# Designing a minibinder against an actinomycete MarR-type protein

The target is an HTH marR-type domain-containing protein from Actinomycetes.

Target sequence: MTTENPRPRPPAMSPTILVITLSRRVEAELSAALAPLDLTVARLGLLGHINGVPGASFSELARMSGTSVQSAHTAVKSLVAAGLVQDRTARAGSASAIELTEAGTRLLGEARKVVTQVDTQLFGPDADPIQRRVGAAIVAAFTGASPA

Starting binder sequence: SNYEELDKVLKEIFPDLDKKSLQAVAIALLKTIAKKVVMLVPIGETLEELEERIDKEVKEYFEEN

Predicted complex (target, then binder):
């Protein structure tokens, strides 16, 4: 659509497409920043869930992370093979015994520092002012904290 | 409400959208992000529960504002 009045109006844009484009950029920046840790965004998320959801089964991890049970099972087995997660089912009974190893806990701690660095880069005081406000608005929407 | 700053920012970015359109944009934005949020953060809700809550709360916000 073309605007032709005394002050041209901006072209109609798809807010959905713009949000998707920003999301892809943010994920790409985080992925790149995590690469030196040999860690993907998906693996970071799973480590976080295992750390934060006591006694989670594969079904529970899948449900809470929005993935299939098969995907959760495959991902957890990969983390076990990497020494980041241990399955203590044989000692504790059924599937409720999935937990981080010491190495997994340390990696999660290092990854959280990387997330903070990316947050500062993309949404911190030196970021584009609109981008900074979008970040604050999204955080408020999901956590209930009012941005300053 | 949790959605006040988002409302303000969206109105600044899209000043020509009416209230119903702003509501739809807010819901679409938050649902798009919600999939990543549940994958990355243990928030105590499933994706379905979070999306349902977003629909309800954003609609209520725009009905009141």
């Amino acid at each position: 659509m073309t605007t032709e009045n005394p002050r041209p109006r901006p072209p109609a844009m798809s807010p959905t497409i713009l949000v998707i484009t920003l999301s892809r950029r943010v994920e790409a920046e985080l992925s790149a920043a995590l690469a030196p840790l040999d860690l993907t965004v998906a693996r970071l998320g799973l480590l976080g869930h295992i750390n934060g959801v006591p006694g989670a089964s594969f079904s529970e991890l899948a449900r809470m992370s929005g993935t299939s049970v098969q995907s959760a099972h495959t991902a957890v087995k990969s983390l076990v093979a990497a020494g980041l997660v241990q399955d203590r089912t044989a000692r504790a009974g059924s599937a409720s015994a999935i937990e981080l190893t010491e190495a997994g806990t340390r990696l999660l701690g290092e990854a959280r520092k990387v997330v903070t660095q990316v947050d500062t880069q993309l949404f911190g005081p030196d970021a584009d002012p609109i981008q900074r406000r979008v970040g604050a608005a999204i955080v408020a929407a999901f956590t209930g904290a009012s941005p300053a | 409400s949790n959605y006040e700053e988002l409302d303000k920012v969206l109105k600044e970015i899209f000043p020509d959208l009416d209230k119903k359109s702003l509501q739809a944009v807010a819901i679409a934005l938050l649902k798009t992000i919600a999939k990543k949020v549940v994958m990355l953060v243990p928030i105590g809700e499933t994706l379905e529960e979070l999306e349902e809550r977003i629909d309800k709360e954003v609609k209520e916000y725009f009905e009141e504002n």

All structures and binding outcomes described here come from prediction, and none has been measured.

## 1. Lys8→Arg and Pro42→Gln

Lys8→Arg with Pro42→Gln leaves the prediction essentially unchanged, so the starting design remains the reference, the best design so far. In the binder's first helix, lysine and arginine alike only graze the target's Arg133. In the loop after the second helix, Pro42 rests against the target's Gly48 and His49, while glutamine keeps only His49, at no evident cost.

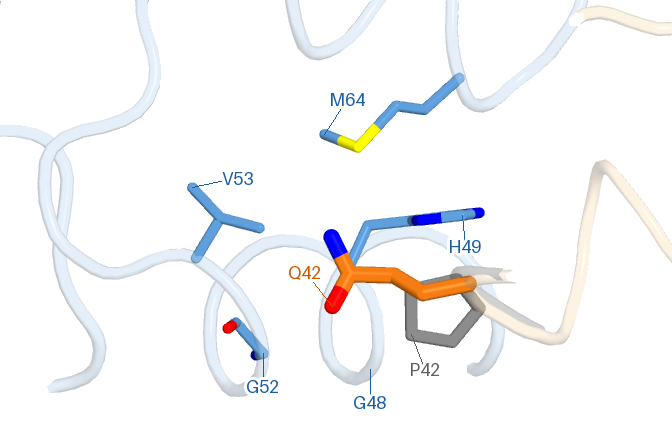
Pro42→Gln near the target's Gly48, His49 and Gly52, with the old side chain in gray, the new one in orange and target residues in blue. Each close-up shows one of several predicted models, with close polar atoms joined by dashes; the text follows the consensus of the predictions, so the two can differ.

## 2. Tyr3→Phe and Glu5→Ala

Tyr3→Phe and Glu5→Ala, both in the first helix, come out level in the prediction and are not kept. Phenylalanine lies against the target's Ala141 as tyrosine does, suggesting that the hydroxyl is dispensable. Alanine gives up the salt bridge from Glu5 to the target's Arg133 but still meets Ala137 on the same target helix.

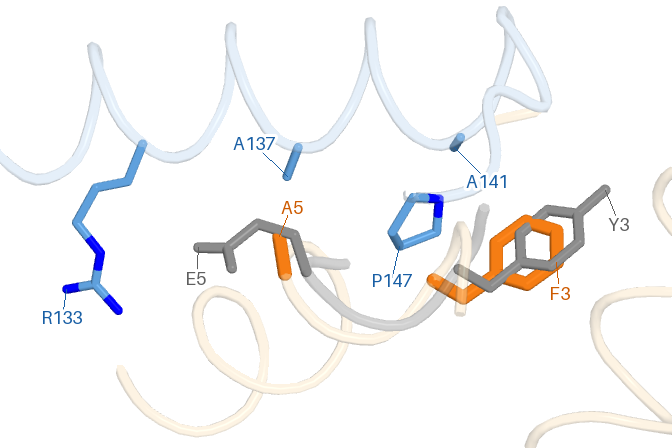
Tyr3→Phe and Glu5→Ala with the target's Arg133, Ala137 and Ala141.

## 3. Leu30→Ser and Leu50→Phe

The calculation strongly disfavors Leu30→Ser combined with Leu50→Phe. In the reference, these leucines from the second and third helices converge on the target's Phe142, and Leu30 also touches its Ala141. The variant cannot be placed on the target with confidence. A small polar serine could leave a gap and a bulky phenylalanine could crowd the site, but their effects cannot be separated.

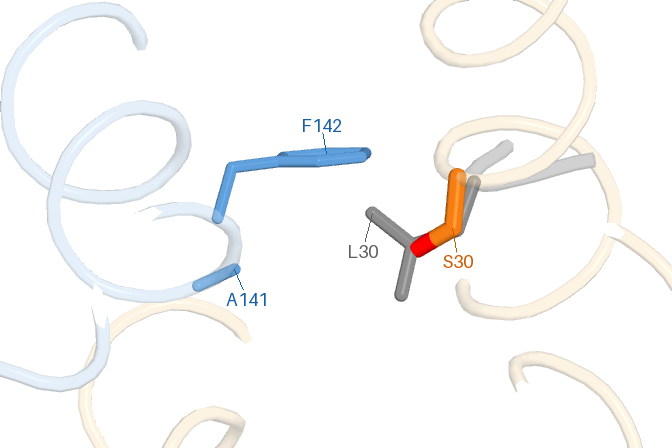
Leu30→Ser beside the target's Ala141 and Phe142.

## 4. Ile33→Met

Ile33→Met makes no appreciable difference to predicted binding, and the reference stands. From the second helix, methionine reaches the same target residues as isoleucine, Ile138 and Phe142. The binder's Ala34 and Ile54 lose touch with Phe142, so this hydrophobic cluster seems to tolerate some rearrangement.

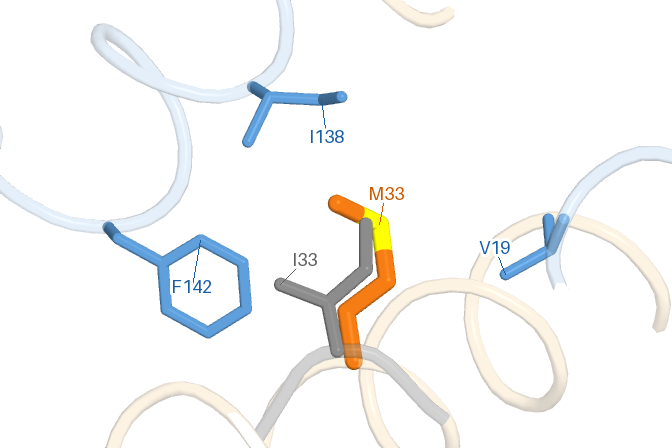
Ile33→Met among the target's Val19, Ile138 and Phe142.

## 5. Lys36→Tyr

Lys36→Tyr is expected to enhance affinity and becomes the reference. Lysine, in the second helix, forms a salt bridge with the target's Glu27, whereas tyrosine only brushes that residue and the nearby Ser23. Such light contact does not explain the gain, though it shows that the prediction does not depend on a positive charge here.

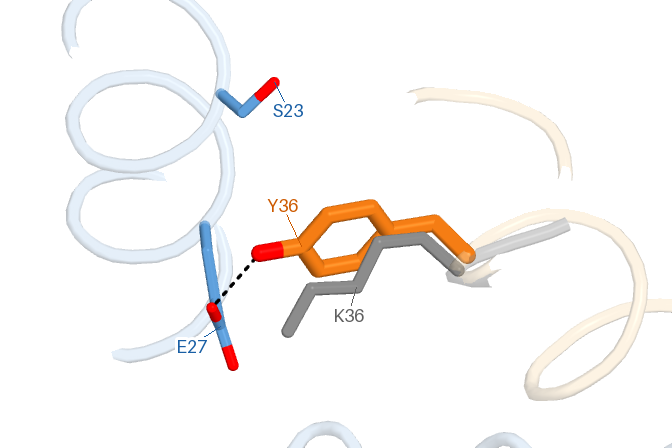
Lys36→Tyr opposite the target's Ser23 and Glu27.

## 6. Tyr36→Gly

Tyr36→Gly comes out far behind in the prediction, so tyrosine stays. Its light contact with the target's Ser23 and Glu27 gives way to no consistent contact at all. Glycine also makes helices less stable, and the penalty may reflect both the missing side chain and a loosening of the binder's main interface helix.

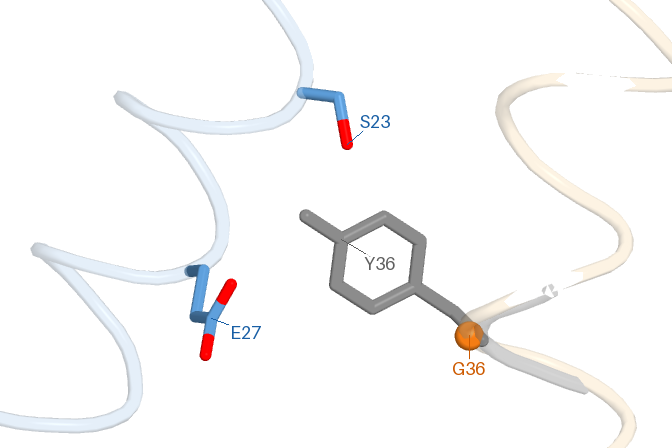
Tyr36→Gly with the target's Ser23 and Glu27.

## 7. Asn2→Arg and Tyr3→Asn

Together, Asn2→Arg and Tyr3→Asn are expected to reduce affinity sharply. Near the binder's N-terminus, Asn2 makes a backbone-to-backbone hydrogen bond with the target's Ala141 and touches its Gly144. Arginine still bonds to that backbone and contacts both residues. Asn3, however, hardly reaches the alanine that Tyr3 covers, and the binder's Phe14 slips off the target's Pro15. Losing the ring is a plausible cause, although neither edit is tested alone.

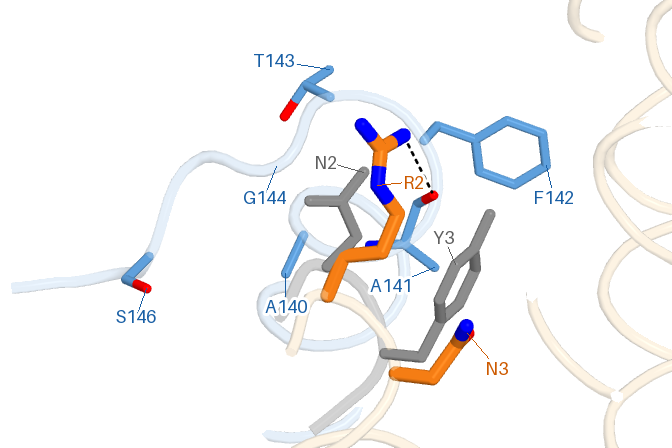
Asn2→Arg and Tyr3→Asn near the target's Ala140, Ala141 and Gly144.

## 8. Glu5→Ser

With Glu5→Ser, the calculation shows no clear preference, and glutamate stays. In the current reference, Glu5 simply lies against the target's Ala137, without its earlier salt bridge. Serine keeps that contact, so neither length nor charge appears necessary.

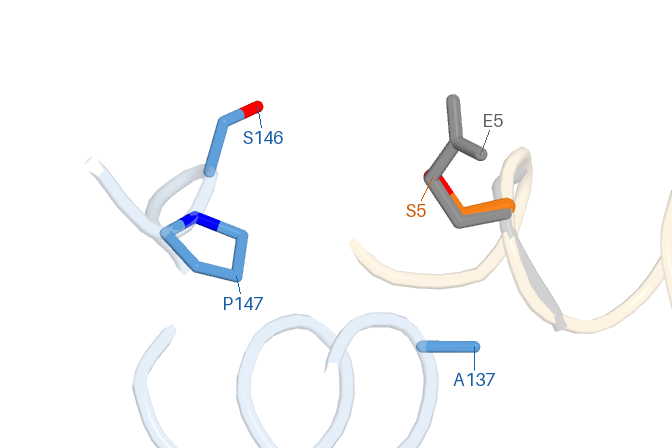
Glu5→Ser next to the target's Ala137.

## 9. Val38→Leu

Val38→Leu is heavily disfavored by the calculation. Late in the second helix, Val38 hydrogen-bonds through its backbone to the target's His49 and nestles against its Ser65. Leucine retains the bond but loses the serine contact. Both side chains are hydrophobic, so the likely issue is shape, with compact valine fitting where the longer leucine does not.

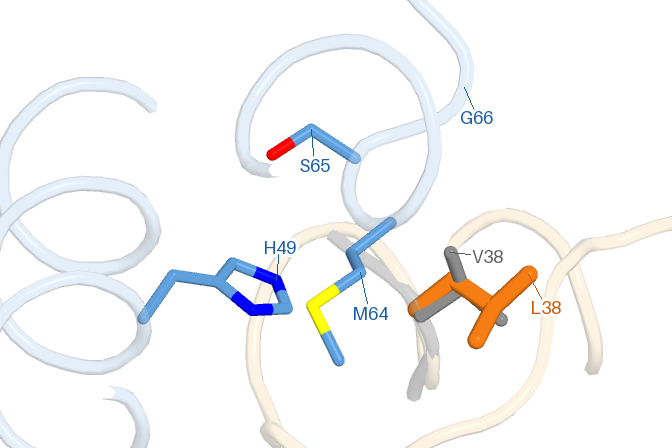
Val38→Leu near the target's His49, Met64 and Ser65.

## 10. Glu45→Gln

Glu45→Gln is neutral in the prediction and is not adopted. Either side chain only skims the target's Met64 from the loop before the third helix, so the charge seems unimportant at this peripheral site. Elsewhere, the binder's Phe14 gains contact with the target's Ser14, without evident benefit.

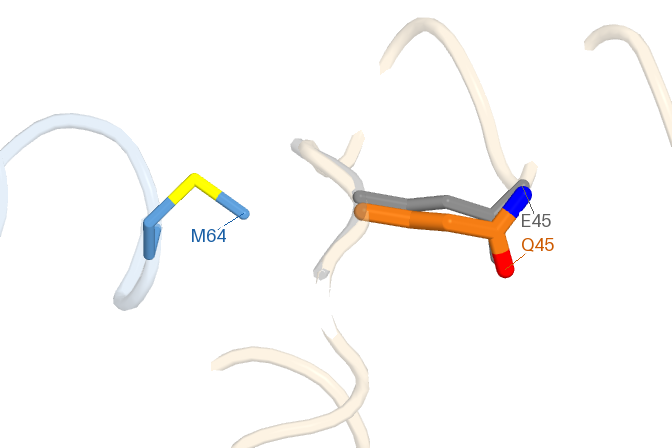
Glu45→Gln beside the target's Met64.

## 11. Glu12→Gln

Glu12→Gln comes out behind the reference in the prediction. At the end of the first helix, Glu12 forms a salt bridge with the target's Arg133. Glutamine hydrogen-bonds to that arginine and also touches the target's Ile130. Since the two side chains are nearly the same shape, the loss probably reflects the missing negative charge.

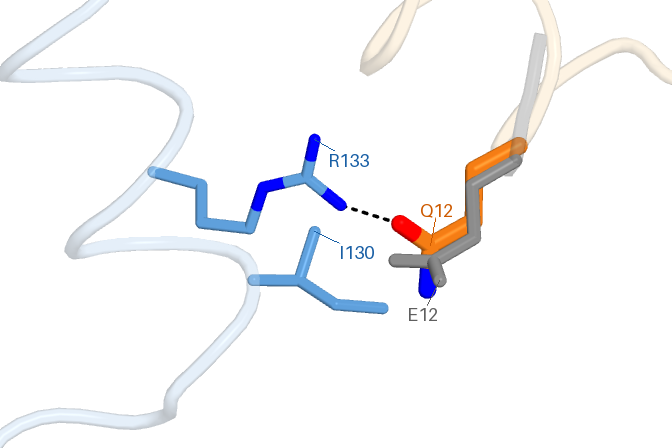
Glu12→Gln with the target's Ile130 and Arg133.

## 12. Glu5→Ala and Phe14→Tyr

Glu5→Ala with Phe14→Tyr is favored by the calculation, and both edits enter the reference. Alanine keeps the contact with the target's Ala137. In the loop after the first helix, Phe14 touches the target's Met13 and Pro15, while tyrosine lies against Pro15 alone. These contacts offer no clear reason for the gain. The earlier neutral variants at position 5 hint at a role for the tyrosine, but it is never tested alone.

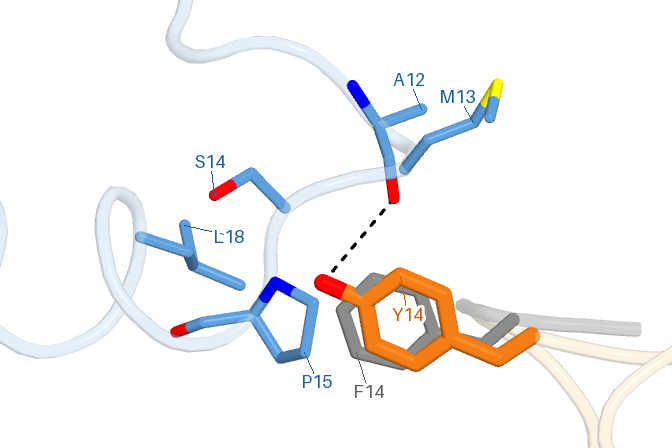
Phe14→Tyr near the target's Met13, Ser14, Pro15 and Leu18.

## 13. Leu30→Phe and Glu45→Trp

A large drop in affinity is expected from Leu30→Phe with Glu45→Trp. In the reference, Leu30 fits against the target's Ala141 and Phe142, and Glu45 grazes its Met64. The variant yields no reliable bound arrangement. Crowding around the target's Phe142 is possible, but the bulky tryptophan in the loop may also contribute.

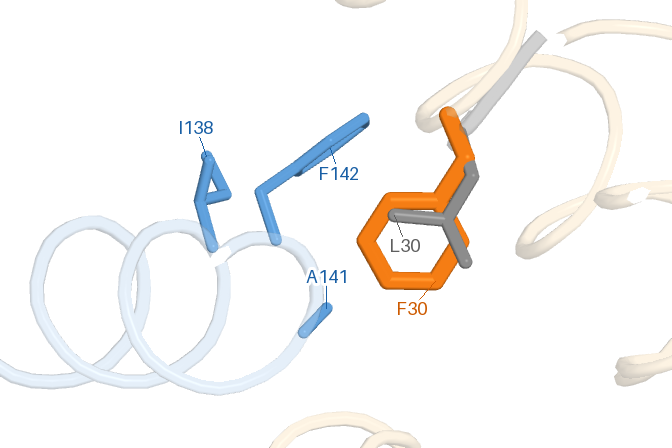
Leu30→Phe facing the target's Ile138, Ala141 and Phe142.

## 14. Val9→Ser

Val9→Ser falls far behind in the prediction. From the first helix, valine sits against the target's Arg133 and Val134, while serine makes no lasting contact. A small hydroxyl-bearing side chain is probably a poor substitute for the nonpolar surface that valine supplies.

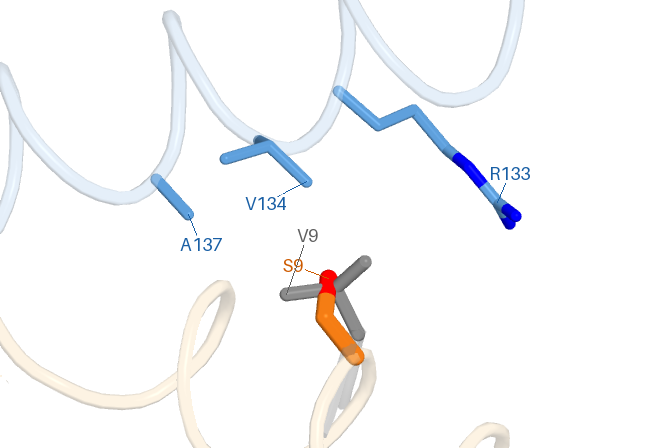
Val9→Ser opposite the target's Arg133, Val134 and Ala137.

## 15. Tyr3→His and Met39→Phe

Tyr3→His and Met39→Phe are, as a pair, strongly disfavored by the calculation. Histidine still meets the target's Ala141. Near the end of the second helix, Phe39 preserves methionine's backbone hydrogen bond to the target's His49 and adds contact with its Ala42 and Thr67. Meanwhile, the binder's Val9 loses the target's Val134. The new contacts may come at the expense of fit elsewhere, but neither edit can be singled out.

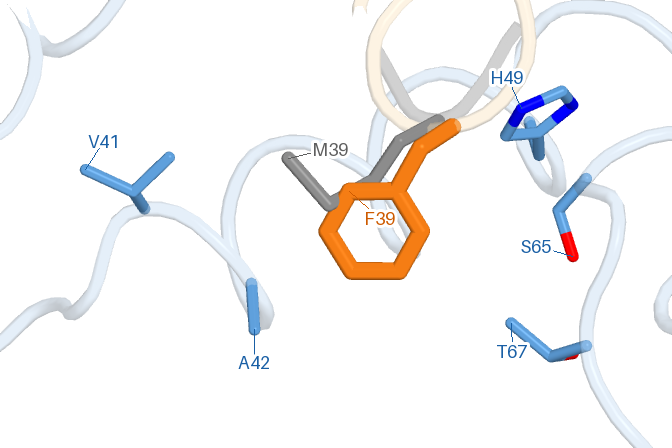
Met39→Phe among the target's Ala42, His49 and Thr67.

## 16. Leu29→Trp

Leu29→Trp comes out ahead in the prediction and becomes the reference. From the second helix, leucine touches only the target's Val19. Tryptophan spreads across the target's Pro15, Leu18, Val19 and Val134 and hydrogen-bonds to the Pro15 backbone, while the binder's Ile33 also gains contact with Val19. The indole seems well suited here, filling a broad hydrophobic patch while offering an NH to a backbone carbonyl.

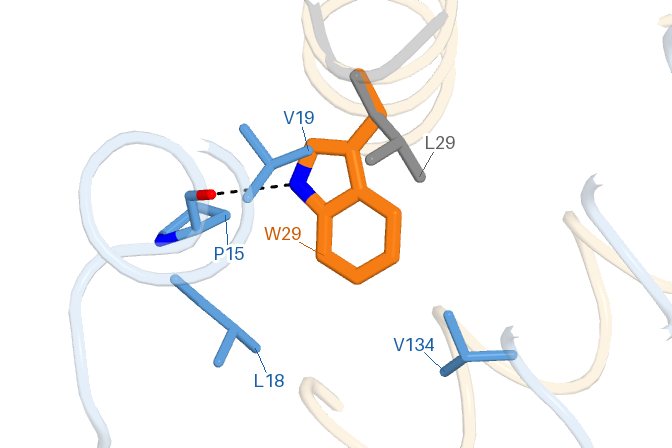
Leu29→Trp against the target's Pro15, Leu18, Val19 and Val134.

## 17. Ile33→Val

Predicted affinity holds about steady with Ile33→Val, and isoleucine is retained. The shorter valine keeps the target's Ile138 and Phe142 but not its Val19, and the binder's Trp29 no longer rests against the target's Pro15. As with methionine, the site appears to accept aliphatic side chains of differing length.

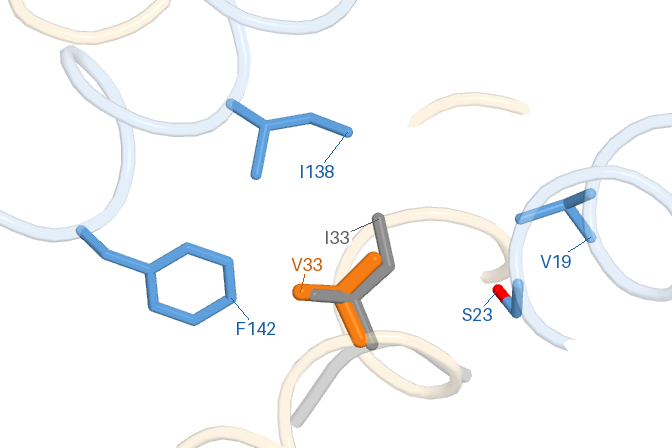
Ile33→Val with the target's Val19, Ile138 and Phe142.

## 18. Leu30→Lys

Leu30→Lys is expected to reduce affinity greatly. Lysine still touches the target's Ala141 and Phe142 and adds a hydrogen bond to the Ala141 backbone, but the binder's Leu50 and Ile54 both lose Phe142. A charged side chain probably disrupts the hydrophobic cluster around that ring. This is the only edit at position 30 tested alone, and it agrees with the poor predictions for the variants containing serine or phenylalanine there.

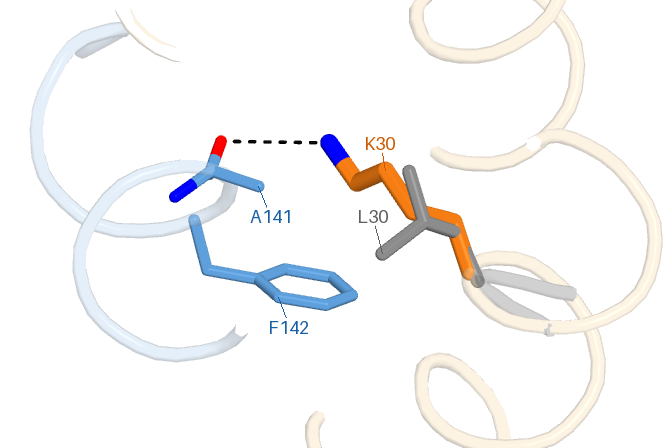
Leu30→Lys beside the target's Ala141 and Phe142.

## The final design and what the target wants

The best design is the reference from variant 16, carrying Glu5→Ala, Phe14→Tyr, Leu29→Trp and Lys36→Tyr. It comes out far ahead of the start in the prediction, with a confidently modelled interface.

Final binder sequence: SNYEALDKVLKEIYPDLDKKSLQAVAIAWLKTIAKYVVMLVPIGETLEELEERIDKEVKEYFEEN

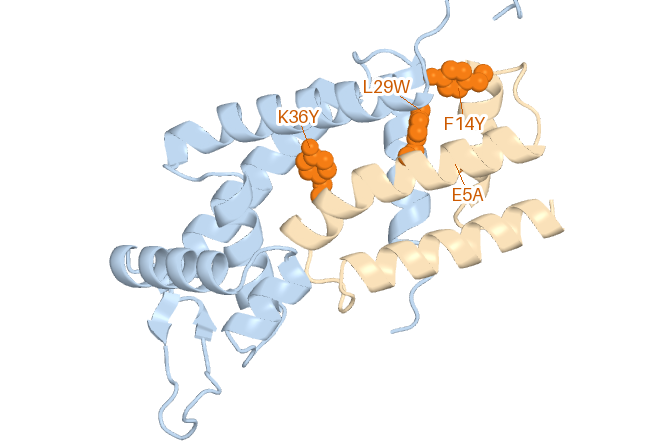
The final complex, with the target in pale blue, the binder in pale orange and the side chains that differ from the start as orange spheres.

The predictions favor a hydrophobic enclosure for the target's Phe142, formed by binder Leu30, Ile33, Ala34, Val37, Leu50 and Ile54. Leucine is the best-supported choice at position 30, while position 33 also accepts methionine or valine. Alongside this cluster, they favor tryptophan at binder position 29, covering the target's Pro15, Leu18, Val19 and Val134.

In the binder's first helix, the predictions favor valine at 9 and a negative charge at 12, both facing the target's Arg133. Tyrosine or phenylalanine appears to suit position 3, and position 5 can be small. Further along, they favor Tyr36, which in the final model lies against the target's Ser23 and Glu27 and hydrogen-bonds to the latter. Tyr14, supported only as part of a paired edit, bonds to the backbone of the target's Met13 in that model. Binder residues 38 and 39 hold the target's His49 through their backbones, with compact valine preferred at 38.

The calculations argue against lysine at binder position 30, serine at 9, glycine at 36, leucine at 38 and loss of the charge at 12. They also suggest judging any new contact by its effect on the rest of the interface, since an added hydrogen bond or ring can accompany a much poorer prediction when existing hydrophobic contacts are lost.